# Pairing a minibinder with a mixed surface on a bacteriocin immunity protein

How can a small protein cover exposed hydrocarbon and also satisfy the polar groups beside it? Nonpolar side chains benefit from leaving water, whereas polar groups pay a price for burial unless they find new partners. The target here, a bacteriocin immunity protein from Streptococcus, presents both kinds of chemistry at one site.

Target sequence: MEKARQDLYKQIQIAYDYPENRENRQLSSYLLSASNQLIKNQNPIIIARELNTQIDNYLLQDDSRLSQSLWNLKTALSAYISD

Starting minibinder, 74 residues: SMSPKEKKKALIALLGAIMNMYWAMEDRAKAGDGNEDIEAQLEDLFVKAKAAKTEKDIRELEEEAKKIQKKVDQ

Modelled complex:
């Protein structure tokens, strides 16, 4: 796994270890899907872009909750999203 | 006026500022220097930001966030 995939995988695992993310069906589904795509050697830039969009959509939902761990992940994703 | 894309970007930035302030207050609470009123204001602002529809709504909420930031900084 190249450095970019390894670093992104690590950041996703950090977020997944927080109960507010792991116990949320929507968020855990996003995080696990992104992790699986990285294991399958898919493009980390595309994965990060998709995950970032999913997180943004979650944050704008009425039932979303404040989450520092999720915001920290979103900040880490910005390194892969250069536009 | 703001495009839909620009509104979404502004709202995400606003939510980020709210979350940063909230976690700063949570850290202070762990040290015995918390403020439940500021945390409640941030929770209310988070809800308002998610409901914002117009550029005017966003600007007003940004101003409210600045006022709360001053309280956090005290």
């Amino acid at each position: 796994m190249e450095k970019a995939r390894q670093d992104l995988y690590k950041q996703i695992q950090i977020a997944y270890d927080y109960p507010e993310n792991r116990e949320n069906r929507q968020l855990s589904s996003y995080l696990l899907s992104a992790s699986n795509q990285l294991i399958k050697n898919q493009n980390p830039i595309i994965i990060a872009r998709e995950l970032n969009t999913q997180i943004d959509n979650y944050l704008l939902q009425d039932d979303s909750r404040l989450s520092q761990s999720l915001w920290n992940l979103k900040t880490a994703l910005s390194a892969y999203i250069s536009d | 006026s703001m495009s839909p894309k620009e509104k979404k970007k502004a709202l995400i930035a606003l939510l980020g500022a709210i979350m940063n302030m909230y976690w700063a207050m949570e850290d202070r609470a762990k040290a015995g220097d918390g403020n439940e009123d500021i945390e409640a204001q941030l929770e209310d602002l988070f809800v308002k930001a998610k409901a914002a529809k117009t550029e005017k709504d966003i600007r007003e909420l940004e101003e409210e966030a600045k006022k709360i930031q001053k309280k956090v900084d005290q």

On the target, one helix supplies D56, N57, L59 and L60, a loop runs from Q61 to S67, and the following helix supplies Q68 and W71. The binder meets this surface with K8, L11, I12, L15, M19, Y22 and W23 on helix 1, and with F46 and K50 on helix 2.

Every structure and outcome here is computed rather than measured, with each effect judged by comparing predicted interfaces. Each mutant carries one replacement in the binder and is compared with the working design, the best sequence so far. A replacement is carried forward only if it improves on that design.

## Helix 2 beside the target loop

The first mutant carries F46Y, and the modelled interface deteriorates. F46 rests against R65 and L66 of the target, while the tyrosine version cannot be placed reliably. The two side chains differ by just a hydroxyl, and the contacts do not reveal why it is unwelcome in this sequence.

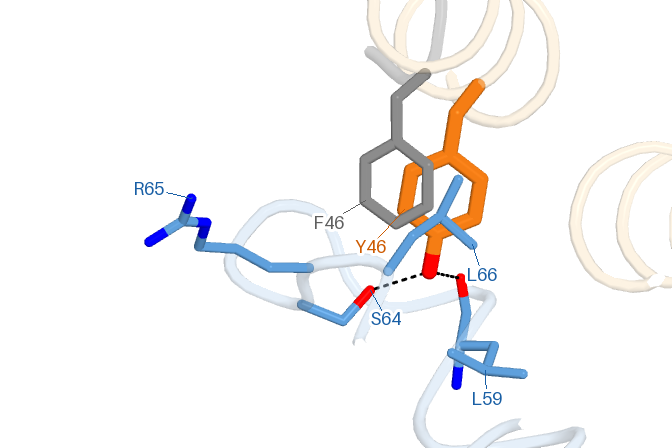
F46Y near target L59, S64, R65 and L66, with the old side chain in gray, the new one in orange and target residues in blue. In every panel, a dashed line is a polar contact in that particular model; the text counts only contacts that most of the models share.

## The middle of helix 1

With I12N, the modelled interface deteriorates sharply. I12 reaches across to target D56, L60 and W71, and without it the prediction settles on no dependable arrangement. Asparagine is not far from isoleucine in size, but its amide probably makes a poor partner for a leucine and a tryptophan ring.

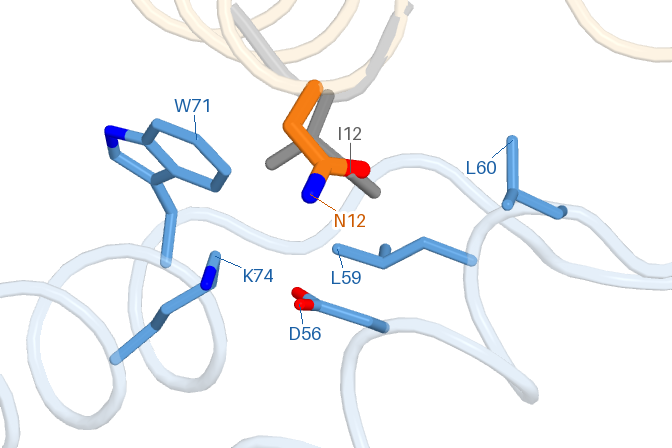
I12N, overlaid on the earlier design's pose, with target D56, L59, L60, W71 and K74.

M19S improves the modelled interface and enters the working design. Methionine lies against target L59, L66 and W71, whereas the much smaller serine touches W71 and forms a hydrogen bond with it. Elsewhere, binder L15 now reaches target W71, and binder F46 meets target S64. Removing bulk plausibly lets the neighbouring side chains settle closer, so a large hydrophobic residue is not automatically the best match for a hydrophobic patch.

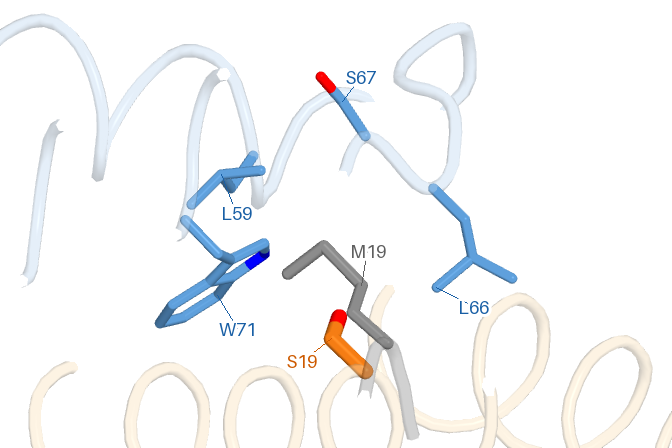
M19S beside target L59, L66, S67 and W71.

## The loop backbone and the neighbouring leucines

Under K50Y, the modelled interface deteriorates greatly. In the working design, K50 extends from helix 2 along target D62, hydrogen bonding to the backbone of D62 and S64 and to the S64 side chain. The mutant has no trustworthy placement. A lysine ammonium group can donate hydrogen bonds in several directions from the end of a flexible chain, which a rigid phenol probably cannot imitate.

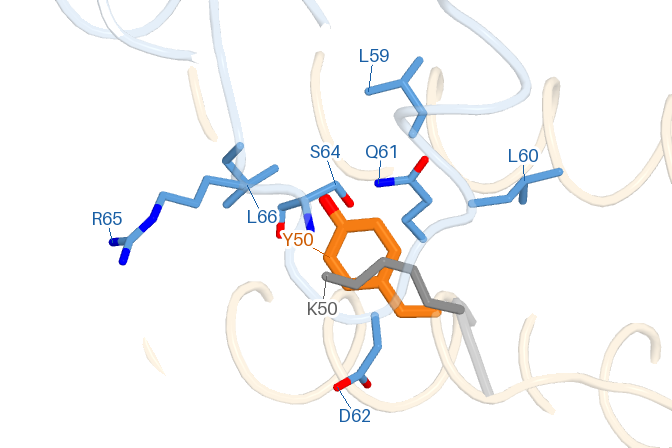
K50Y with target L59, L60, Q61, D62, S64, R65 and L66.

Back on helix 1, I12A causes a large deterioration. The isoleucine at this stage touches target D56, L59, L60 and W71, and with alanine the position of the binder becomes uncertain. Nonpolar character alone is apparently insufficient, since a methyl group is likely too short to span the gap between these target residues.

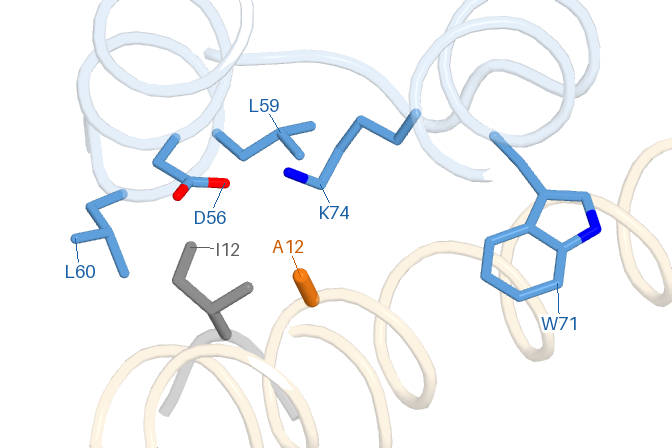
I12A among target D56, L59, L60, W71 and K74.

The next mutant is K50Q, whose modelled interface deteriorates severely. No reliable geometry takes the place of the lysine's bonds to target D62 and S64. Glutamine can donate hydrogen bonds, but it is shorter and neutral, which suggests that the loop calls for lysine's reach, its charge or both.

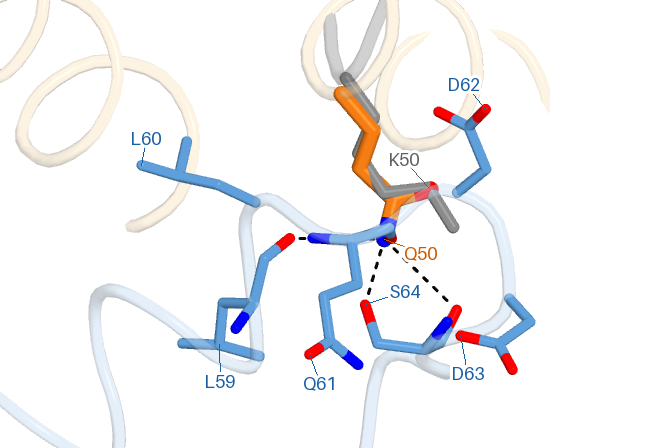
K50Q alongside the target stretch from L59 to S64.

## Helix 1 along the target's helices

W23S makes the modelled interface deteriorate markedly. The broad indole of W23 covers target S67, Q68 and W71, while serine only grazes Q68. Binder S19 also leaves target W71 to hydrogen bond with Q68, and binder L11 parts from target L60. Because L11 lies about three turns away, the tryptophan may help to seat the whole helix.

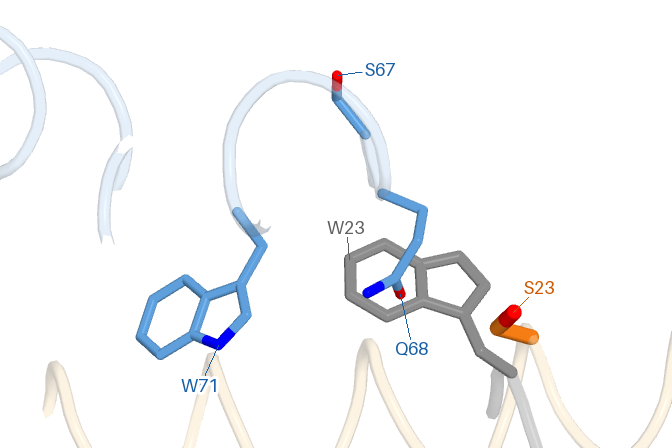
W23S facing target S67, Q68 and W71.

With W23M, the deterioration is again large. Methionine keeps contact with target Q68 but gives up S67 and W71, and the hydrogen bond from binder S19 to W71 disappears. A flexible hydrophobic chain seems to be a poor substitute for a wide, flat ring.

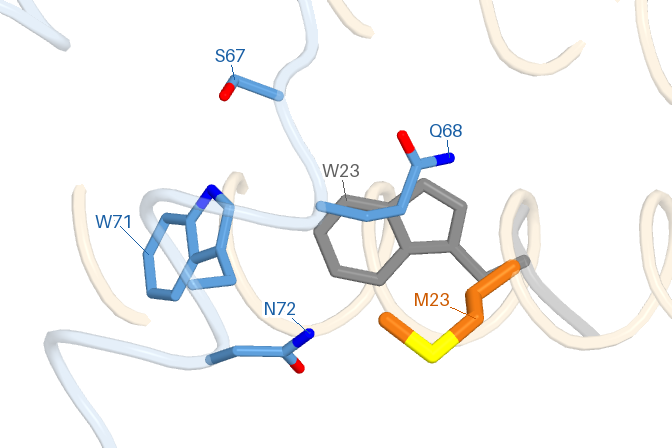
W23M facing target S67, Q68, W71 and N72.

The modelled interface deteriorates steeply with L15F. Leucine contacts target L59 and W71, and phenylalanine keeps both while adding L60. However, binder S19 loses its hydrogen bond to W71, and binder F46 separates from target S64. The larger ring may prop the surfaces apart, so an added contact has to be weighed against changes elsewhere.

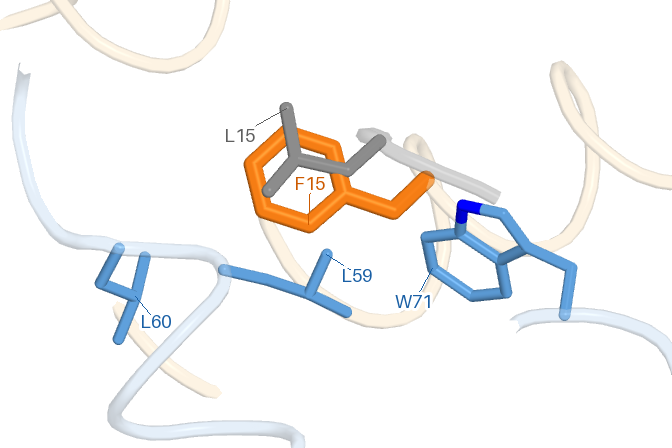
L15F against target L59, L60 and W71.

Near the start of helix 1, K8H leads the modelled interface to deteriorate. Lysine lies against target L60 and hydrogen bonds to N57, while histidine merely brushes D56, N57 and L60. The bond between binder S19 and target W71 is also lost. The short imidazole probably cannot combine lysine's two roles, packing with its stem and bonding with its tip.

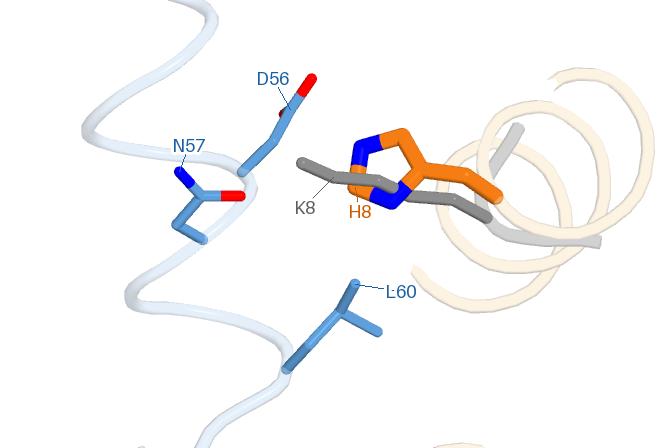
K8H next to target D56, N57 and L60.

S19I brings a severe deterioration. Serine sits against target W71 and hydrogen bonds to it, whereas the isoleucine mutant yields no credible arrangement. Taken with the advantage of serine over methionine, this suggests that room is limited here, especially for a side chain that branches close to the backbone.

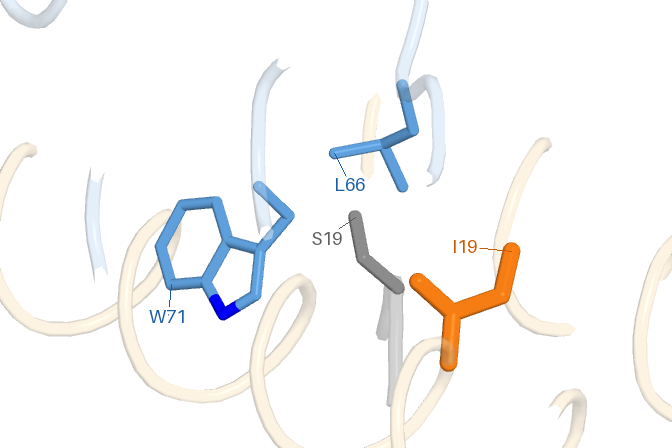
S19I with target L66 and W71.

## The loop and its flanks

When the replacement is K50S, the modelled interface deteriorates drastically. The lysine's bonds to target D62 and S64 give way to an uncertain complex. Serine is polar, but its uncharged hydroxyl probably stays too near helix 2 to reach the loop.

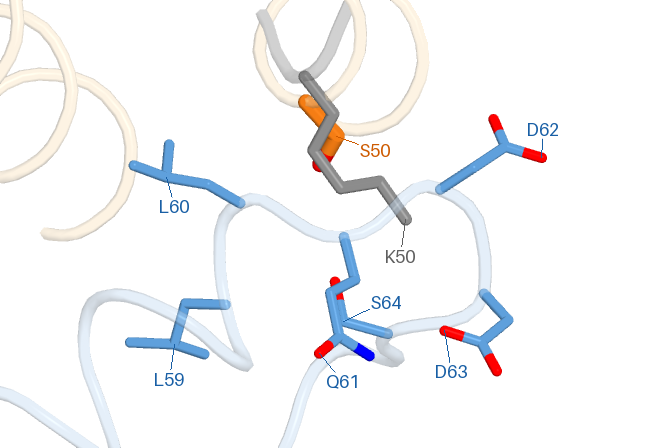
K50S, superimposed on the earlier design's pose, with target residues L59 to S64.

For W23D, the result is a large deterioration. The ring that covers target S67, Q68 and W71 is gone, and the binder can no longer be positioned with confidence. Aspartate offers little surface for packing, and withdrawing its carboxylate from water would likely add a further cost.

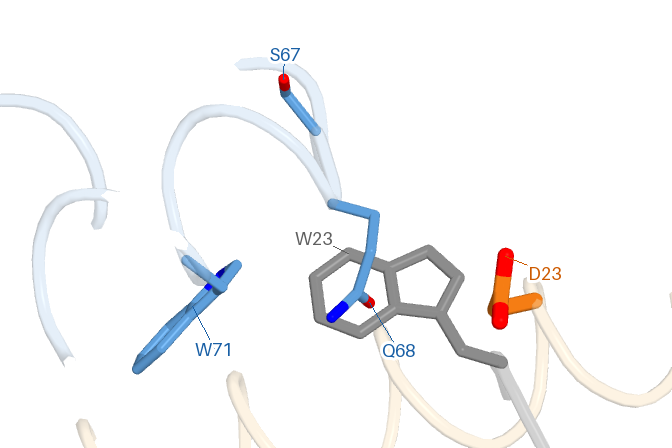
W23D near target S67, Q68 and W71.

The modelled interface deteriorates with L11M. Both side chains touch target L60, and the contact that disappears lies elsewhere, between binder F46 and target S64. Leucine's compact shape may steady the fit better than a flexible methionine, but the local contacts do not explain the difference.

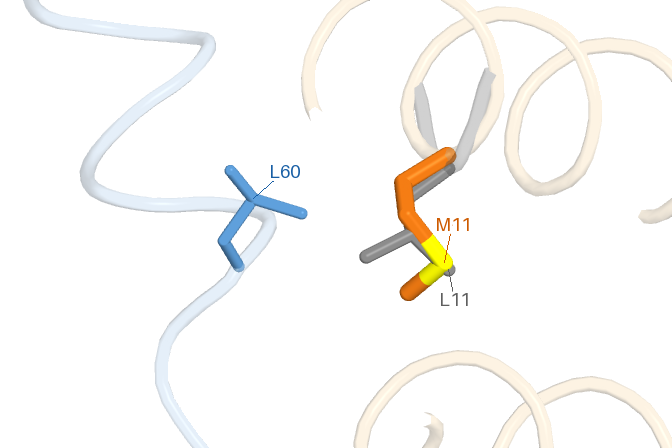
L11M beside target L60.

K50A produces a steep deterioration. Alanine has no side-chain donor for target D62 or S64, and the mutant lacks a dependable placement. Since a methyl group is unlikely to cause crowding, the loss of the lysine's own interactions is the simplest reading, and it also fits tyrosine, glutamine and serine at this position.

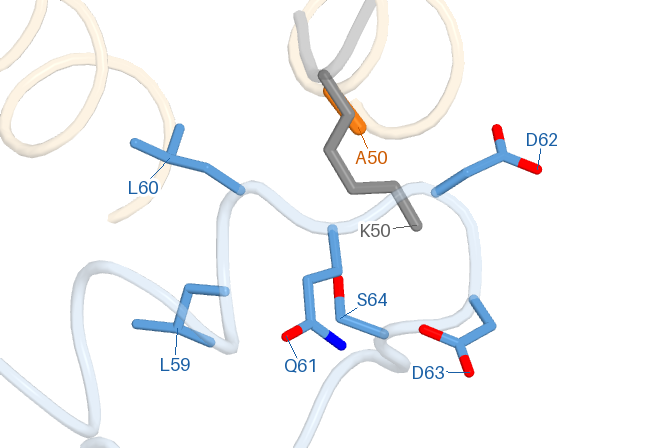
K50A, laid over the earlier design's pose, with target residues L59 to S64.

In the I12Y mutant, the modelled interface deteriorates greatly. Isoleucine fits among target D56, L59, L60 and W71, while tyrosine leaves the arrangement unresolved. Polar, small and aromatic replacements all fare badly, which points to a space suited to a medium-sized aliphatic side chain.

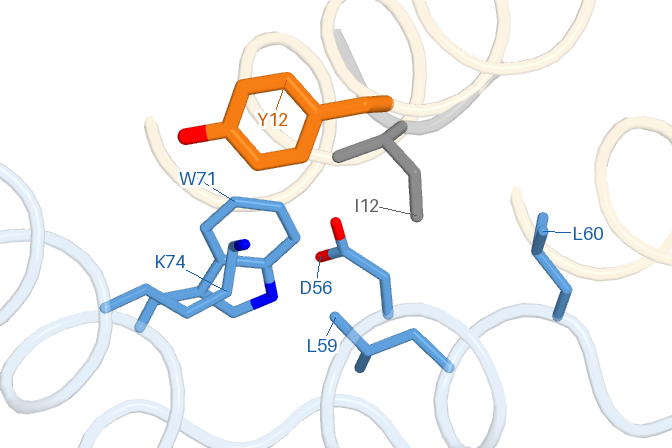
I12Y, placed on the earlier design's pose, with target D56, L59, L60, W71 and K74.

## Around target R65 and N57

With Y22Q on helix 1, the modelled interface improves, and the replacement joins M19S in the working design. Tyrosine leans on target L66, whereas glutamine only skims R65. The gains appear on helix 2, where binder E43 forms a salt bridge with R65 and binder K50 adds a hydrogen bond to the backbone of target L59. Meanwhile, binder L15 and S19 both lose contact with target W71.

Removing the ring may let the binder shift in favour of these polar interactions. The improvement comes despite the loss of the S19 hydrogen bond, which suggests that serine's small size matters more than that particular bond.

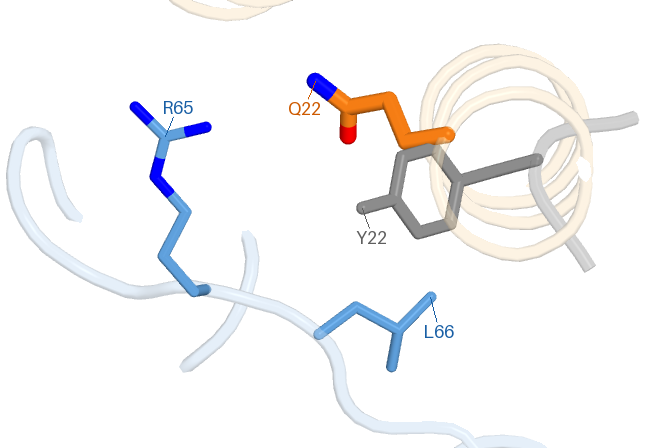
Y22Q next to target R65 and L66.

K8Y makes the modelled interface deteriorate. Like lysine, tyrosine touches target L60 and hydrogen bonds to N57, and it adds contact with D56 and a bond to the N57 backbone. The contacts therefore do not account for the outcome. One possibility, consistent with K8H, is that a positive charge is useful near the target's acidic D56.

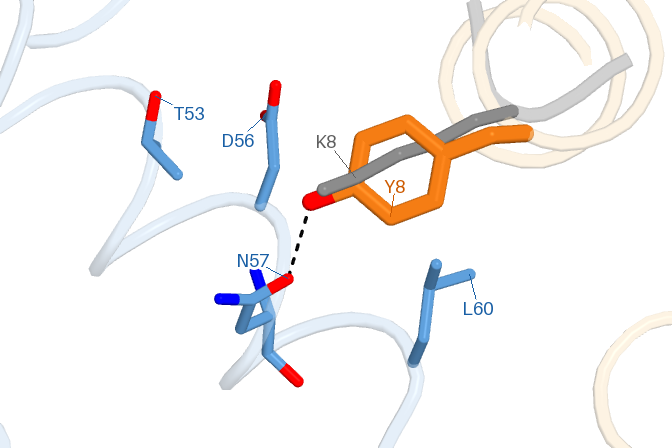
K8Y with target T53, D56, N57 and L60.

F46Y, now made in a binder carrying M19S/Y22Q, improves the modelled interface and is kept. In this setting F46 touches only target R65. Tyrosine preserves that contact and adds a hydrogen bond to the backbone of target L66. In addition, binder Q22 hydrogen bonds to R65, and binder K8 comes against target D56.

The same replacement is unfavourable in the starting design. The intervening changes may position the ring so that its hydroxyl finds a partner, although no mutant separates the roles of M19S and Y22Q in this reversal. The effect of a replacement depends on the sequence around it.

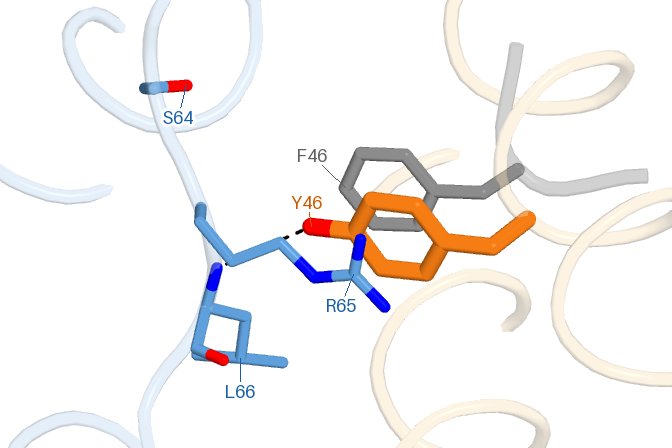
F46Y beside target S64, R65 and L66.

## The whole interface

The best design overall carries M19S/Y22Q/F46Y. Its modelled interface is greatly improved over the start and is predicted with confidence.

Final sequence: SMSPKEKKKALIALLGAISNMQWAMEDRAKAGDGNEDIEAQLEDLYVKAKAAKTEKDIRELEEEAKKIQKKVDQ

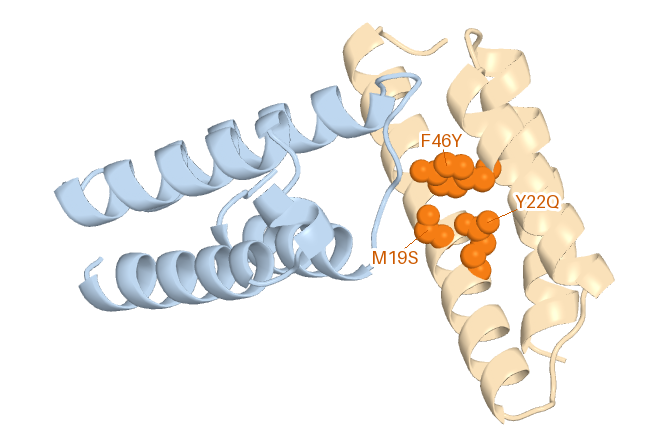
The final complex, with the target in pale blue, the binder in pale orange and the side chains changed by M19S/Y22Q/F46Y as orange spheres.

For this target, the predictions favour a binder anchored at positions 12, 23 and 50. A medium-sized aliphatic I12 fits against target D56, L59 and L60, and a broad aromatic W23 covers target L66, S67, Q68 and W71. A long, positively charged K50 bonds to the backbone of target L59, Q61 and S64 and to the S64 side chain. Around these anchors, the models prefer lysine at binder position 8, for target D56, N57 and L60, and leucines at 11 and 15.

Near the target's R65 and L66, the predictions favour a small residue at binder position 19 and well-placed polar groups: glutamine at 22 and glutamate at 43 to engage R65, and tyrosine at 46 to reach the L66 backbone when S19 and Q22 are present. They argue against bulk at 15 or 19, rings at 8, shrinking the ring at 23, changing the size or polarity of I12, and giving up the lysine that ties helix 2 to the target loop.